The target is the Hpt domain-containing protein from Pararhodobacter zhoushanensis.

Target sequence: MIDWEHVNQLRTDVGDGFDDIVEVFLQEVSDRLARVDVDADLQTLAADLHFLKGAALNLGFQDFAERCARGEDSAMAGRRGEVTLSELIQSFEDTRAAFVSGLSRQAA

Starting minibinder: QPEEVARFMFFFLFYLLKALRIAYKLEKEVDREDGDDEFPEILKKMIKNLIEEVRDIIKKFREFKEKKKQ

Backbone model:
Amino acid sequence: MIDWEHVNQLRTDVGDGFDDIVEVFLQEVSDRLARVDVDADLQTLAADLHFLKGAALNLGFQDFAERCARGEDSAMAGRRGEVTLSELIQSFEDTRAAFVSGLSRQAA
Amino acid sequence: QPEEVARFMFFFLFYLLKALRIAYKLEKEVDREDGDDEFPEILKKMIKNLIEEVRDIIKKFREFKEKKKQ
């Protein structure tokens, strides 16, 4: 679900700026995901999923990134019906909640 | 345009974090060489410095946006 080894290494290397970077990425992913339209042209759909995949990998959101990658492949193959937006949204929301909870426990 | 500047800074940060991910992978592969290789550390330090510069720019931009809302 979350690559905590990657997250912890990023936190150590970035230092005091980590919370700012996380906030920016989570907000941008949430905004982009809310605008995904599975009925848009296939190039736009694939590009949105490609962006979400990259942002997810940067934060160590392994499961969400894999779901985005499968959706991108389906869109590039012209199979928009295989892109299940509700599953992507649920995966992101579950992962975000687990991520924020995990960061807060480490601050305790 | 402040909105366009914020979007550009986000994409710049996006690709810097991707480069850092690649550096971490390289670091793991180089550790098989008994850990006295300076090249992965130099690359990692250079990437950290760039991220600090981008972070500072984002902070200044956020302060600029908050000041304009007044």

All structures and outcomes here were computed, and none was checked by experiment.

## Mutant 1: F11Y+F14Y+D31E+I58L

F11Y+F14Y+D31E+I58L was predicted to outperform the starting design and became the incumbent. The start could not be placed reliably on the target, but this mutant could. On the binder's first helix, Tyr11 hydrogen-bonded to target Arg32 and rested against target Phe51. Binder Tyr14 nestled among target Phe25, Phe51, Gly54 and Ala55, with one hydrogen bond to the backbone of Phe51 and another, from its own backbone, to target Asn58.

Tyrosine keeps the phenylalanine ring and adds a hydroxyl, which plausibly suited a greasy patch with polar partners nearby. Binder Glu31 and Leu58 made no lasting target contact, although no single replacement can be credited when all four came together.

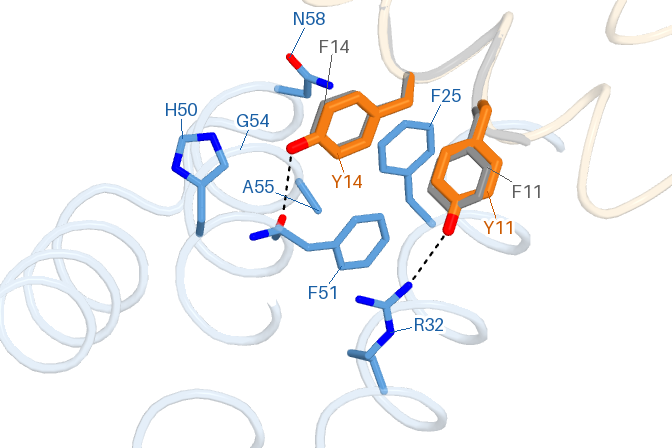
F14Y and F11Y, with old side chains in gray, new ones in orange, and target residues including Phe25, Arg32, Phe51 and Asn58 in blue. Here and below, any dashes link polar atoms that lie close in one sampled model; the text counts only contacts that most of the models share.

## Mutant 2: Y14I+Y24D

Applied to the incumbent, Y14I+Y24D strongly disfavored predicted binding and was dropped. No dependable complex emerged. Isoleucine has neither the ring nor the hydroxyl that binder Tyr14 presented to target Phe25 and Phe51. Binder Tyr24 had lain against target His6, Gln9 and Asp13 and hydrogen-bonded to Asp13, so aspartate there would set two negative charges near each other. Either replacement could have done the damage.

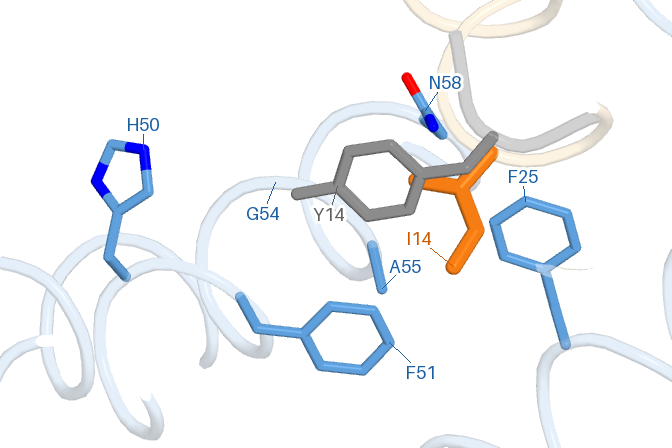
Y14I overlaid on the earlier pose, beside target Phe25, Phe51, Gly54 and Ala55.

## Mutant 3: F10Y+K48Q

The F10Y+K48Q mutant was expected to bind less avidly than the incumbent and was not kept. Its position on the target was uncertain. Binder Phe10 had sat among target Val24, Phe25, Glu28 and Phe51, while binder Lys48 had leaned on target Asp13. A hydroxyl may have been hard to accommodate in the largely nonpolar site around position 10, or the positive charge near Asp13 may have been missed.

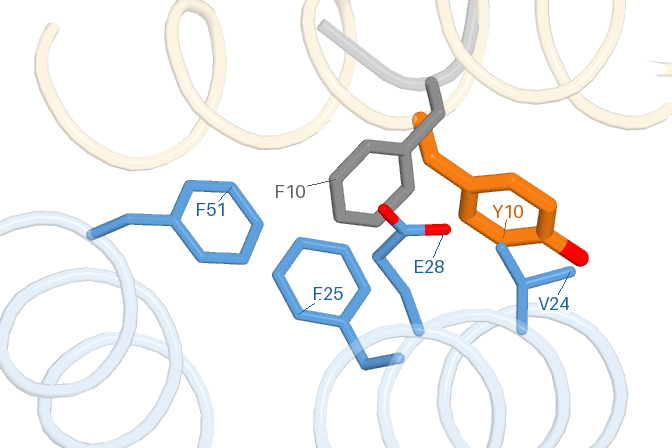
F10Y overlaid on the earlier pose, among target Val24, Phe25, Glu28 and Phe51.

## Mutant 4: R21Q+R55H

R21Q+R55H was predicted to underperform by a wide margin, so the incumbent stayed. Binder Arg21 had stretched along target His6 and Leu57 and hydrogen-bonded to target Asn58, while binder Arg55, on the second helix, had touched target Gly17. The mutant had no convincing binding mode. Both replacements shorten the side chain and give up most or all of its charge, so lost reach or lost charge may be responsible.

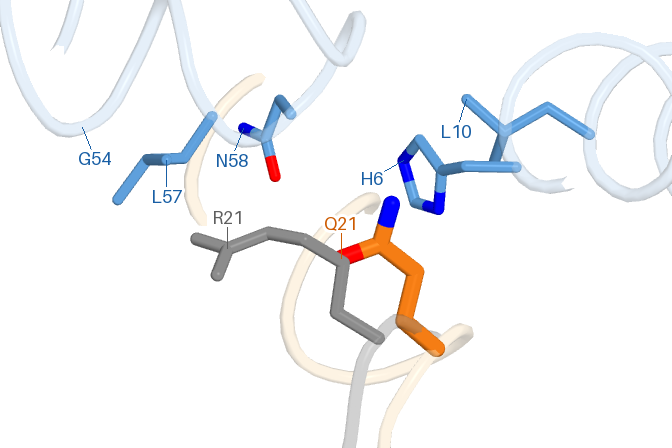
R21Q with target His6, Leu10, Gly54, Leu57 and Asn58.

## Mutant 5: L13V+K48L

L13V+K48L was computed to be about neutral for binding and was not carried forward. Binder Leu13 had contacted target Ile21 and Phe25, and the shorter valine reached only Phe25. Leucine at binder position 48 rested on target Asp13 as lysine had. This suggests that the charge of Lys48 mattered little, making F10Y the likelier culprit in mutant 3.

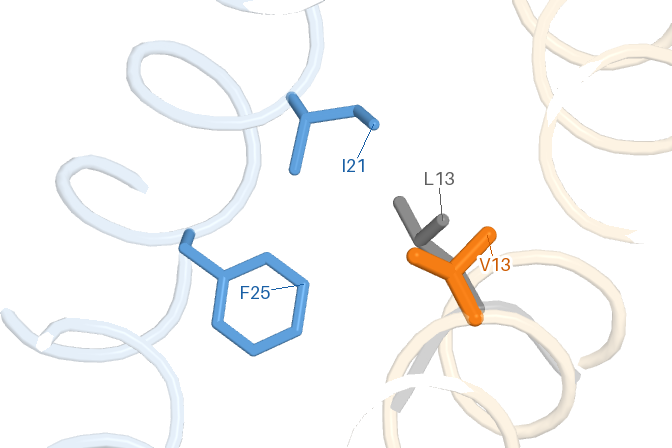
L13V next to target Ile21 and Phe25.

## Mutant 6: R21Q+E27D

The R21Q+E27D mutant was expected to bind far less avidly than the incumbent and was discarded. It could not be docked with confidence. Binder Glu27 had only grazed target Gln9, and aspartate preserves its charge, whereas binder Arg21 had engaged target His6, Leu57 and Asn58. With R21Q now in two large setbacks, losing that arginine was the simplest explanation, though it was never tested alone.

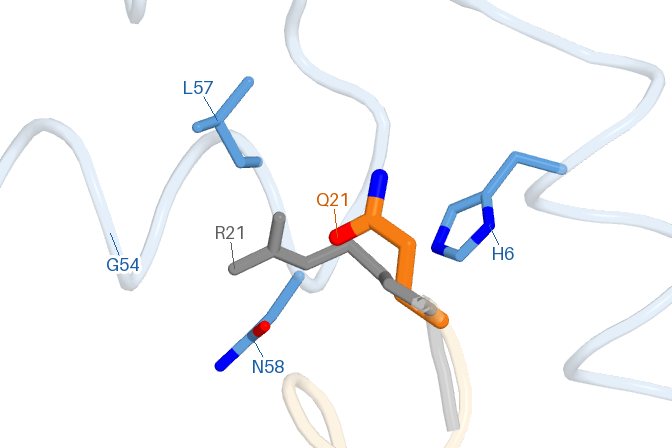
R21Q overlaid on the earlier pose, near target His6, Gly54, Leu57 and Asn58.

## Mutant 7: K18E+K69A

K18E+K69A was predicted to outperform the incumbent by a large margin and took its place. Binder Glu18 kept the backbone hydrogen bond to target Asn58 that lysine had made, and position 69 had no stable target contact before or after.

The differences appeared elsewhere. Binder Leu17 picked up target Ile21, binder Val54 met target Val14, and binder Arg55 hydrogen-bonded to the backbone of target Asp13. Meanwhile, binder Leu13 and Tyr24 lost their packing against target Ile21 and Asp13, respectively. Reducing the positive charge may have let the helices settle differently, but the contacts at the replaced positions do not explain the gain.

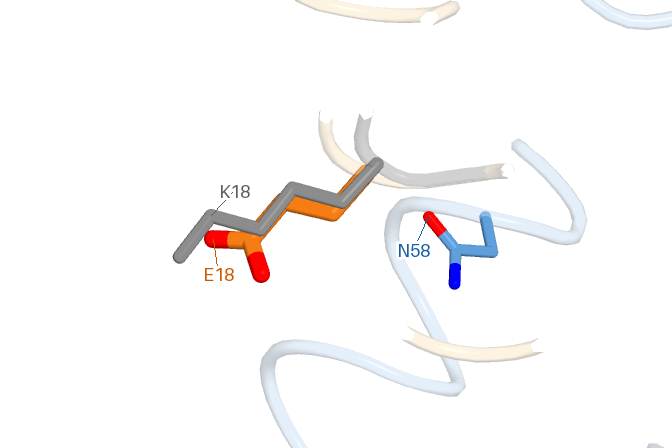
K18E beside target Asn58.

## Mutant 8: P40I+N49S

Added to the incumbent, P40I+N49S favored modelled binding, and both replacements were kept. These two positions in the binder's second helix held no persistent target contact in either design, but binder Lys28 gained a hydrogen bond to target Gln9. Proline lacks the backbone NH used in helical hydrogen bonding, so removing it may have steadied the binder's fold.

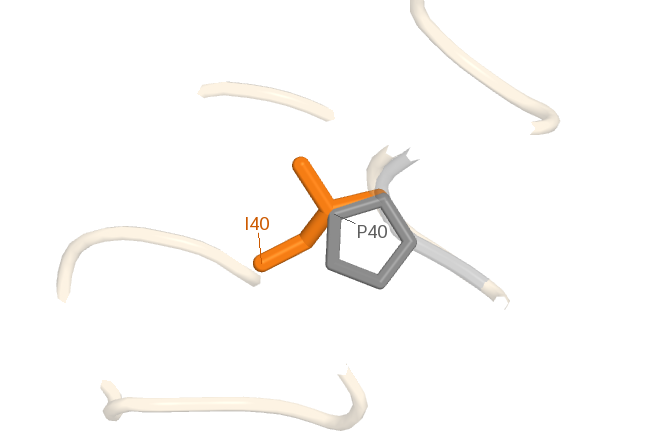
P40I, with no target residue close enough to draw.

## Mutant 9: E41K+I57T

The E41K+I57T mutant was expected to bind much less avidly than the incumbent and was rejected. Neither position engaged the target steadily, yet the first helix's contacts changed. Binder Leu13 traded target Phe25 for Ile21, binder Leu17 lost that isoleucine, and binder Leu20 met target Asp13. Binder Tyr24 left target His6 and gained a hydrogen bond to target Gln9. Perhaps the polar threonine or the charge reversal disturbed how the binder's helices fitted together.

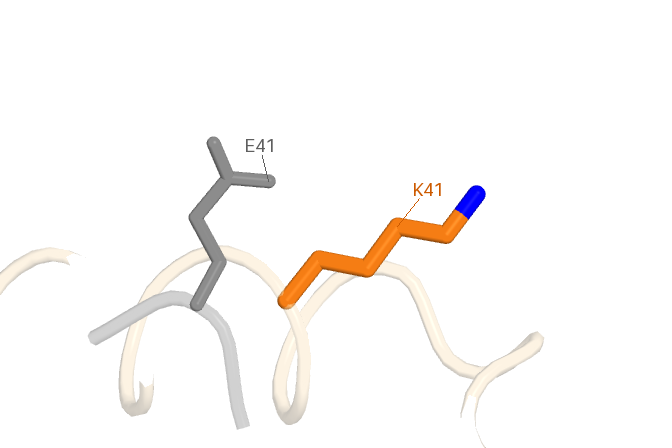
E41K, with the old binder overlaid on the new pose and no target residue near enough to show.

## Mutant 10: L13R+R21E

L13R+R21E fell far short of the incumbent in the predictions and was dropped. No reliable pose remained. Binder Leu13 had rested on target Phe25, where arginine would bring a charge into a hydrophobic patch. Glutamate at binder position 21 is shorter than arginine and cannot donate a side-chain hydrogen bond to target Asn58. Both were plausible liabilities.

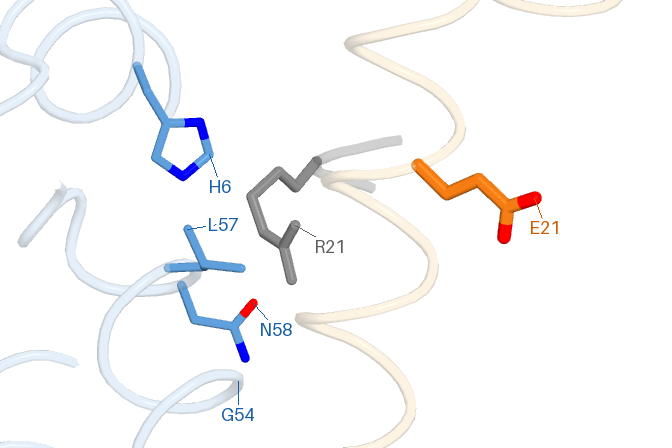
R21E overlaid on the earlier pose, facing target His6, Gly54, Leu57 and Asn58.

## Mutant 11: R55F+L58Q

R55F+L58Q heavily disfavored computed binding, leaving the incumbent in place. The mutant's placement was unresolved. Binder Arg55 had hydrogen-bonded to the backbone of target Asp13 and Val14, which a phenylalanine side chain cannot do. Binder Leu58 had by now come to lie against target Gly17 and Ile21, a nonpolar surface that probably suited glutamine poorly.

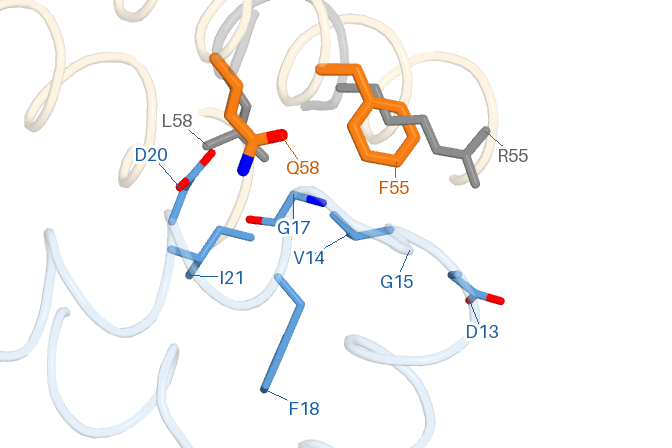
L58Q and R55F overlaid on the earlier pose, with target residues including Asp13, Val14, Gly17 and Ile21.

## Mutant 12: F61R+K68L

The F61R+K68L mutant was expected to bind more avidly and became the incumbent. Binder Phe61 had made no consistent target contact, whereas Arg61 lay against target Val24. Position 68 stayed out of the interface, and binder Lys65 lost a salt bridge to target Glu23. Arginine's aliphatic stem can cover a valine, and its charge may have suited this acidic target helix, though Arg61 formed no salt bridge and was not tested separately.

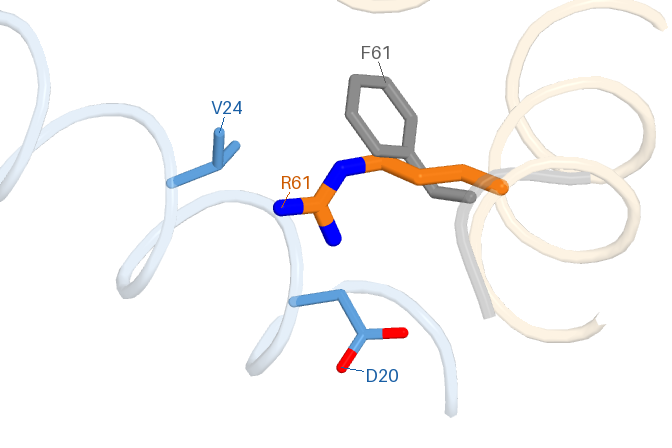
F61R near target Asp20 and Val24.

## Mutant 13: R7Q+F10L+L20N+K28E

R7Q+F10L+L20N+K28E was predicted to underperform the incumbent badly and was set aside. It gave no trustworthy complex. Binder Arg7 had sat close to the like-charged target Arg32, but any relief from glutamine was apparently outweighed. F10L removed the ring that met target Phe25 and Phe51. K28E reversed the charge of a binder lysine that had formed a salt bridge with target Glu5 and a hydrogen bond with target Gln9. Binder Leu20 had only brushed target Leu10, so F10L and K28E were the more obvious suspects.

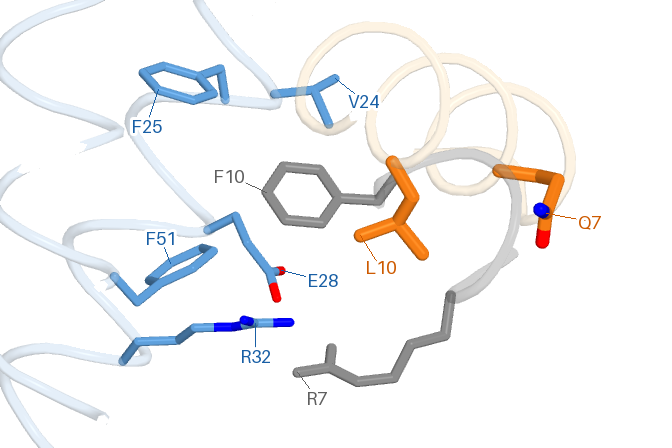
F10L and R7Q with target Val24, Phe25, Glu28, Arg32 and Phe51.

## Mutant 14: F10H+R62K

Applied to the incumbent, F10H+R62K sharply disfavored predicted binding and was not kept. Binder His10 touched and hydrogen-bonded to target Glu28 but gave up phenylalanine's contacts with target Val24, Phe25 and Phe51. Binder Lys62 did not maintain the salt bridge that arginine had made with target Asp20, despite carrying the same charge. Target Arg32 also lost its hydrogen bond with binder Tyr11, along with its unfavorable closeness to binder Arg7. The new polar contact seems to have been poor compensation.

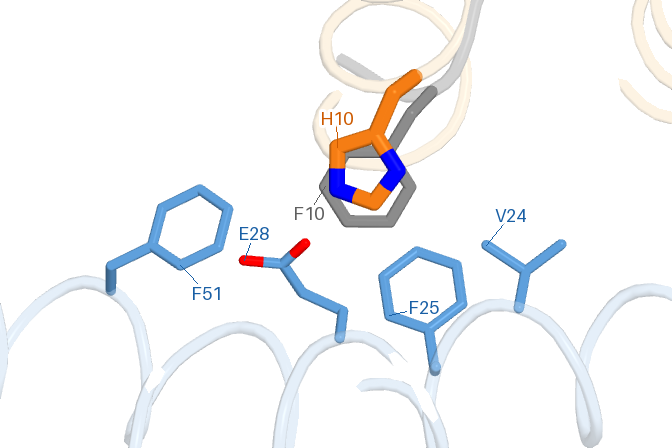
F10H among target Val24, Phe25, Glu28 and Phe51.

## Mutant 15: R55Y+L58V

The R55Y+L58V mutant was expected to bind far less avidly than the incumbent and was discarded. Binder Tyr55 covered target Gly17, Asp20 and Ile21 and hydrogen-bonded to Asp20, but arginine's bonds to the target backbone were gone. Binder Val58 lost the contacts that leucine had made. On the first helix, binder Leu13, Leu17 and Tyr24 let go of target Phe25, Ile21 and His6, respectively, while new contacts formed with target Gln9, Asp13 and Asn58. Tyrosine may have taken over leucine's patch at the expense of the wider fit.

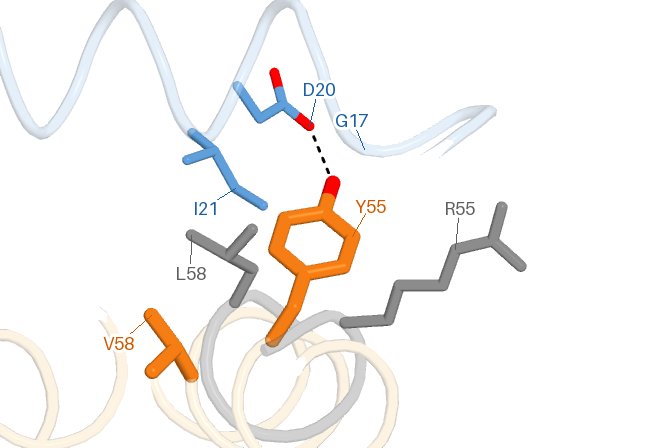
R55Y and L58V near target Gly17, Asp20 and Ile21, with the old binder overlaid on the new pose.

## Mutant 16: E18Q+R21E

E18Q+R21E was predicted to underperform the incumbent greatly and was rejected. The binder shifted on the target. Its Gln18 only skimmed target Gly54 and Asn58, and its Glu21 scarcely reached target His6, so neither position kept its hydrogen bond to Asn58. Among other rearrangements, binder Leu17 ceded target Ile21 to binder Leu13, and binder Lys28 lost its salt bridge with target Glu5. Every mutant lacking Arg21 fared far worse, which points to R21E without clearing E18Q.

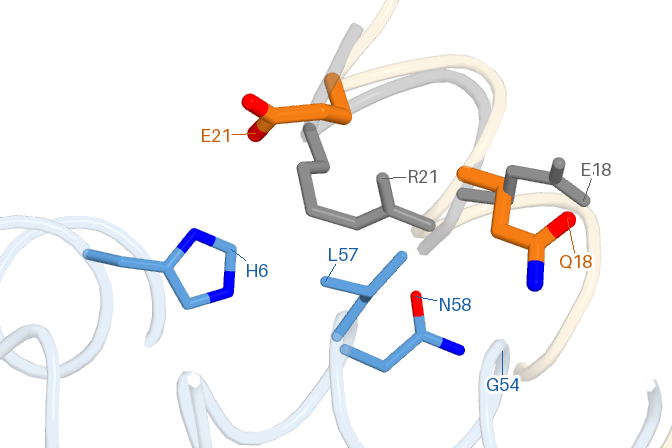
R21E and E18Q with target His6, Gly54, Leu57 and Asn58.

## What the predictions favor

The best design was mutant 12, which had a confidently modelled interface and was predicted to bind far better than the start. It carried F11Y+F14Y+K18E+D31E+P40I+N49S+I58L+F61R+K68L+K69A.

Final sequence: QPEEVARFMFYFLYYLLEALRIAYKLEKEVEREDGDDEFIEILKKMIKSLIEEVRDILKKRREFKEKLAQ

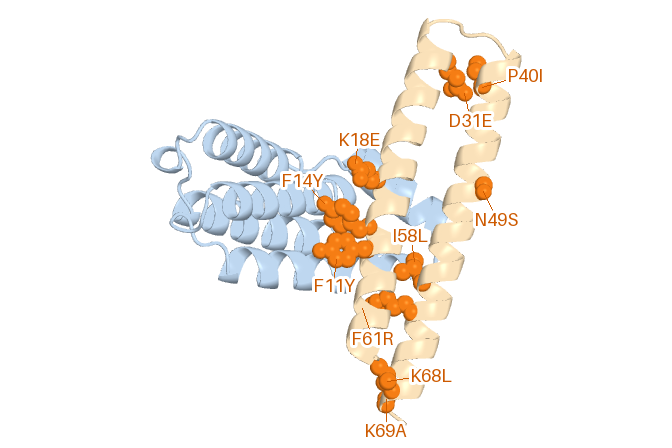
The whole final complex, with the target in pale blue, the binder in pale orange and side chains that differ from the start as orange spheres.

The predictions favored an aromatic and aliphatic cluster over target Phe25 and Phe51, built from binder Phe10, Tyr11, Tyr14 and Leu17, with leucine or valine at position 13. Further along that helix, they favored long side chains that can donate hydrogen bonds: binder Arg21 for target Asn58, binder Tyr24 for target Asp13, and binder Lys28 for target Glu5 and Gln9. Glutamate at binder position 18 accompanied a large gain of unclear origin.

On the second helix, the preferred arrangement had binder Arg55 bonding to the backbone of target Asp13 and Val14, binder Leu58 covering target Gly17 and Ile21, and binder Arg61 and Arg62 meeting target Val24 and Asp20, respectively.

The changes to avoid, inferred from replacements that always came in combination, were swapping out binder Phe10, Tyr14, Arg21 or Arg55, putting polar groups at positions 13 or 58, and facing target Glu5 or Asp13 with an acid. Positions away from the interface also deserved care, since changes there moved predicted binding in both directions.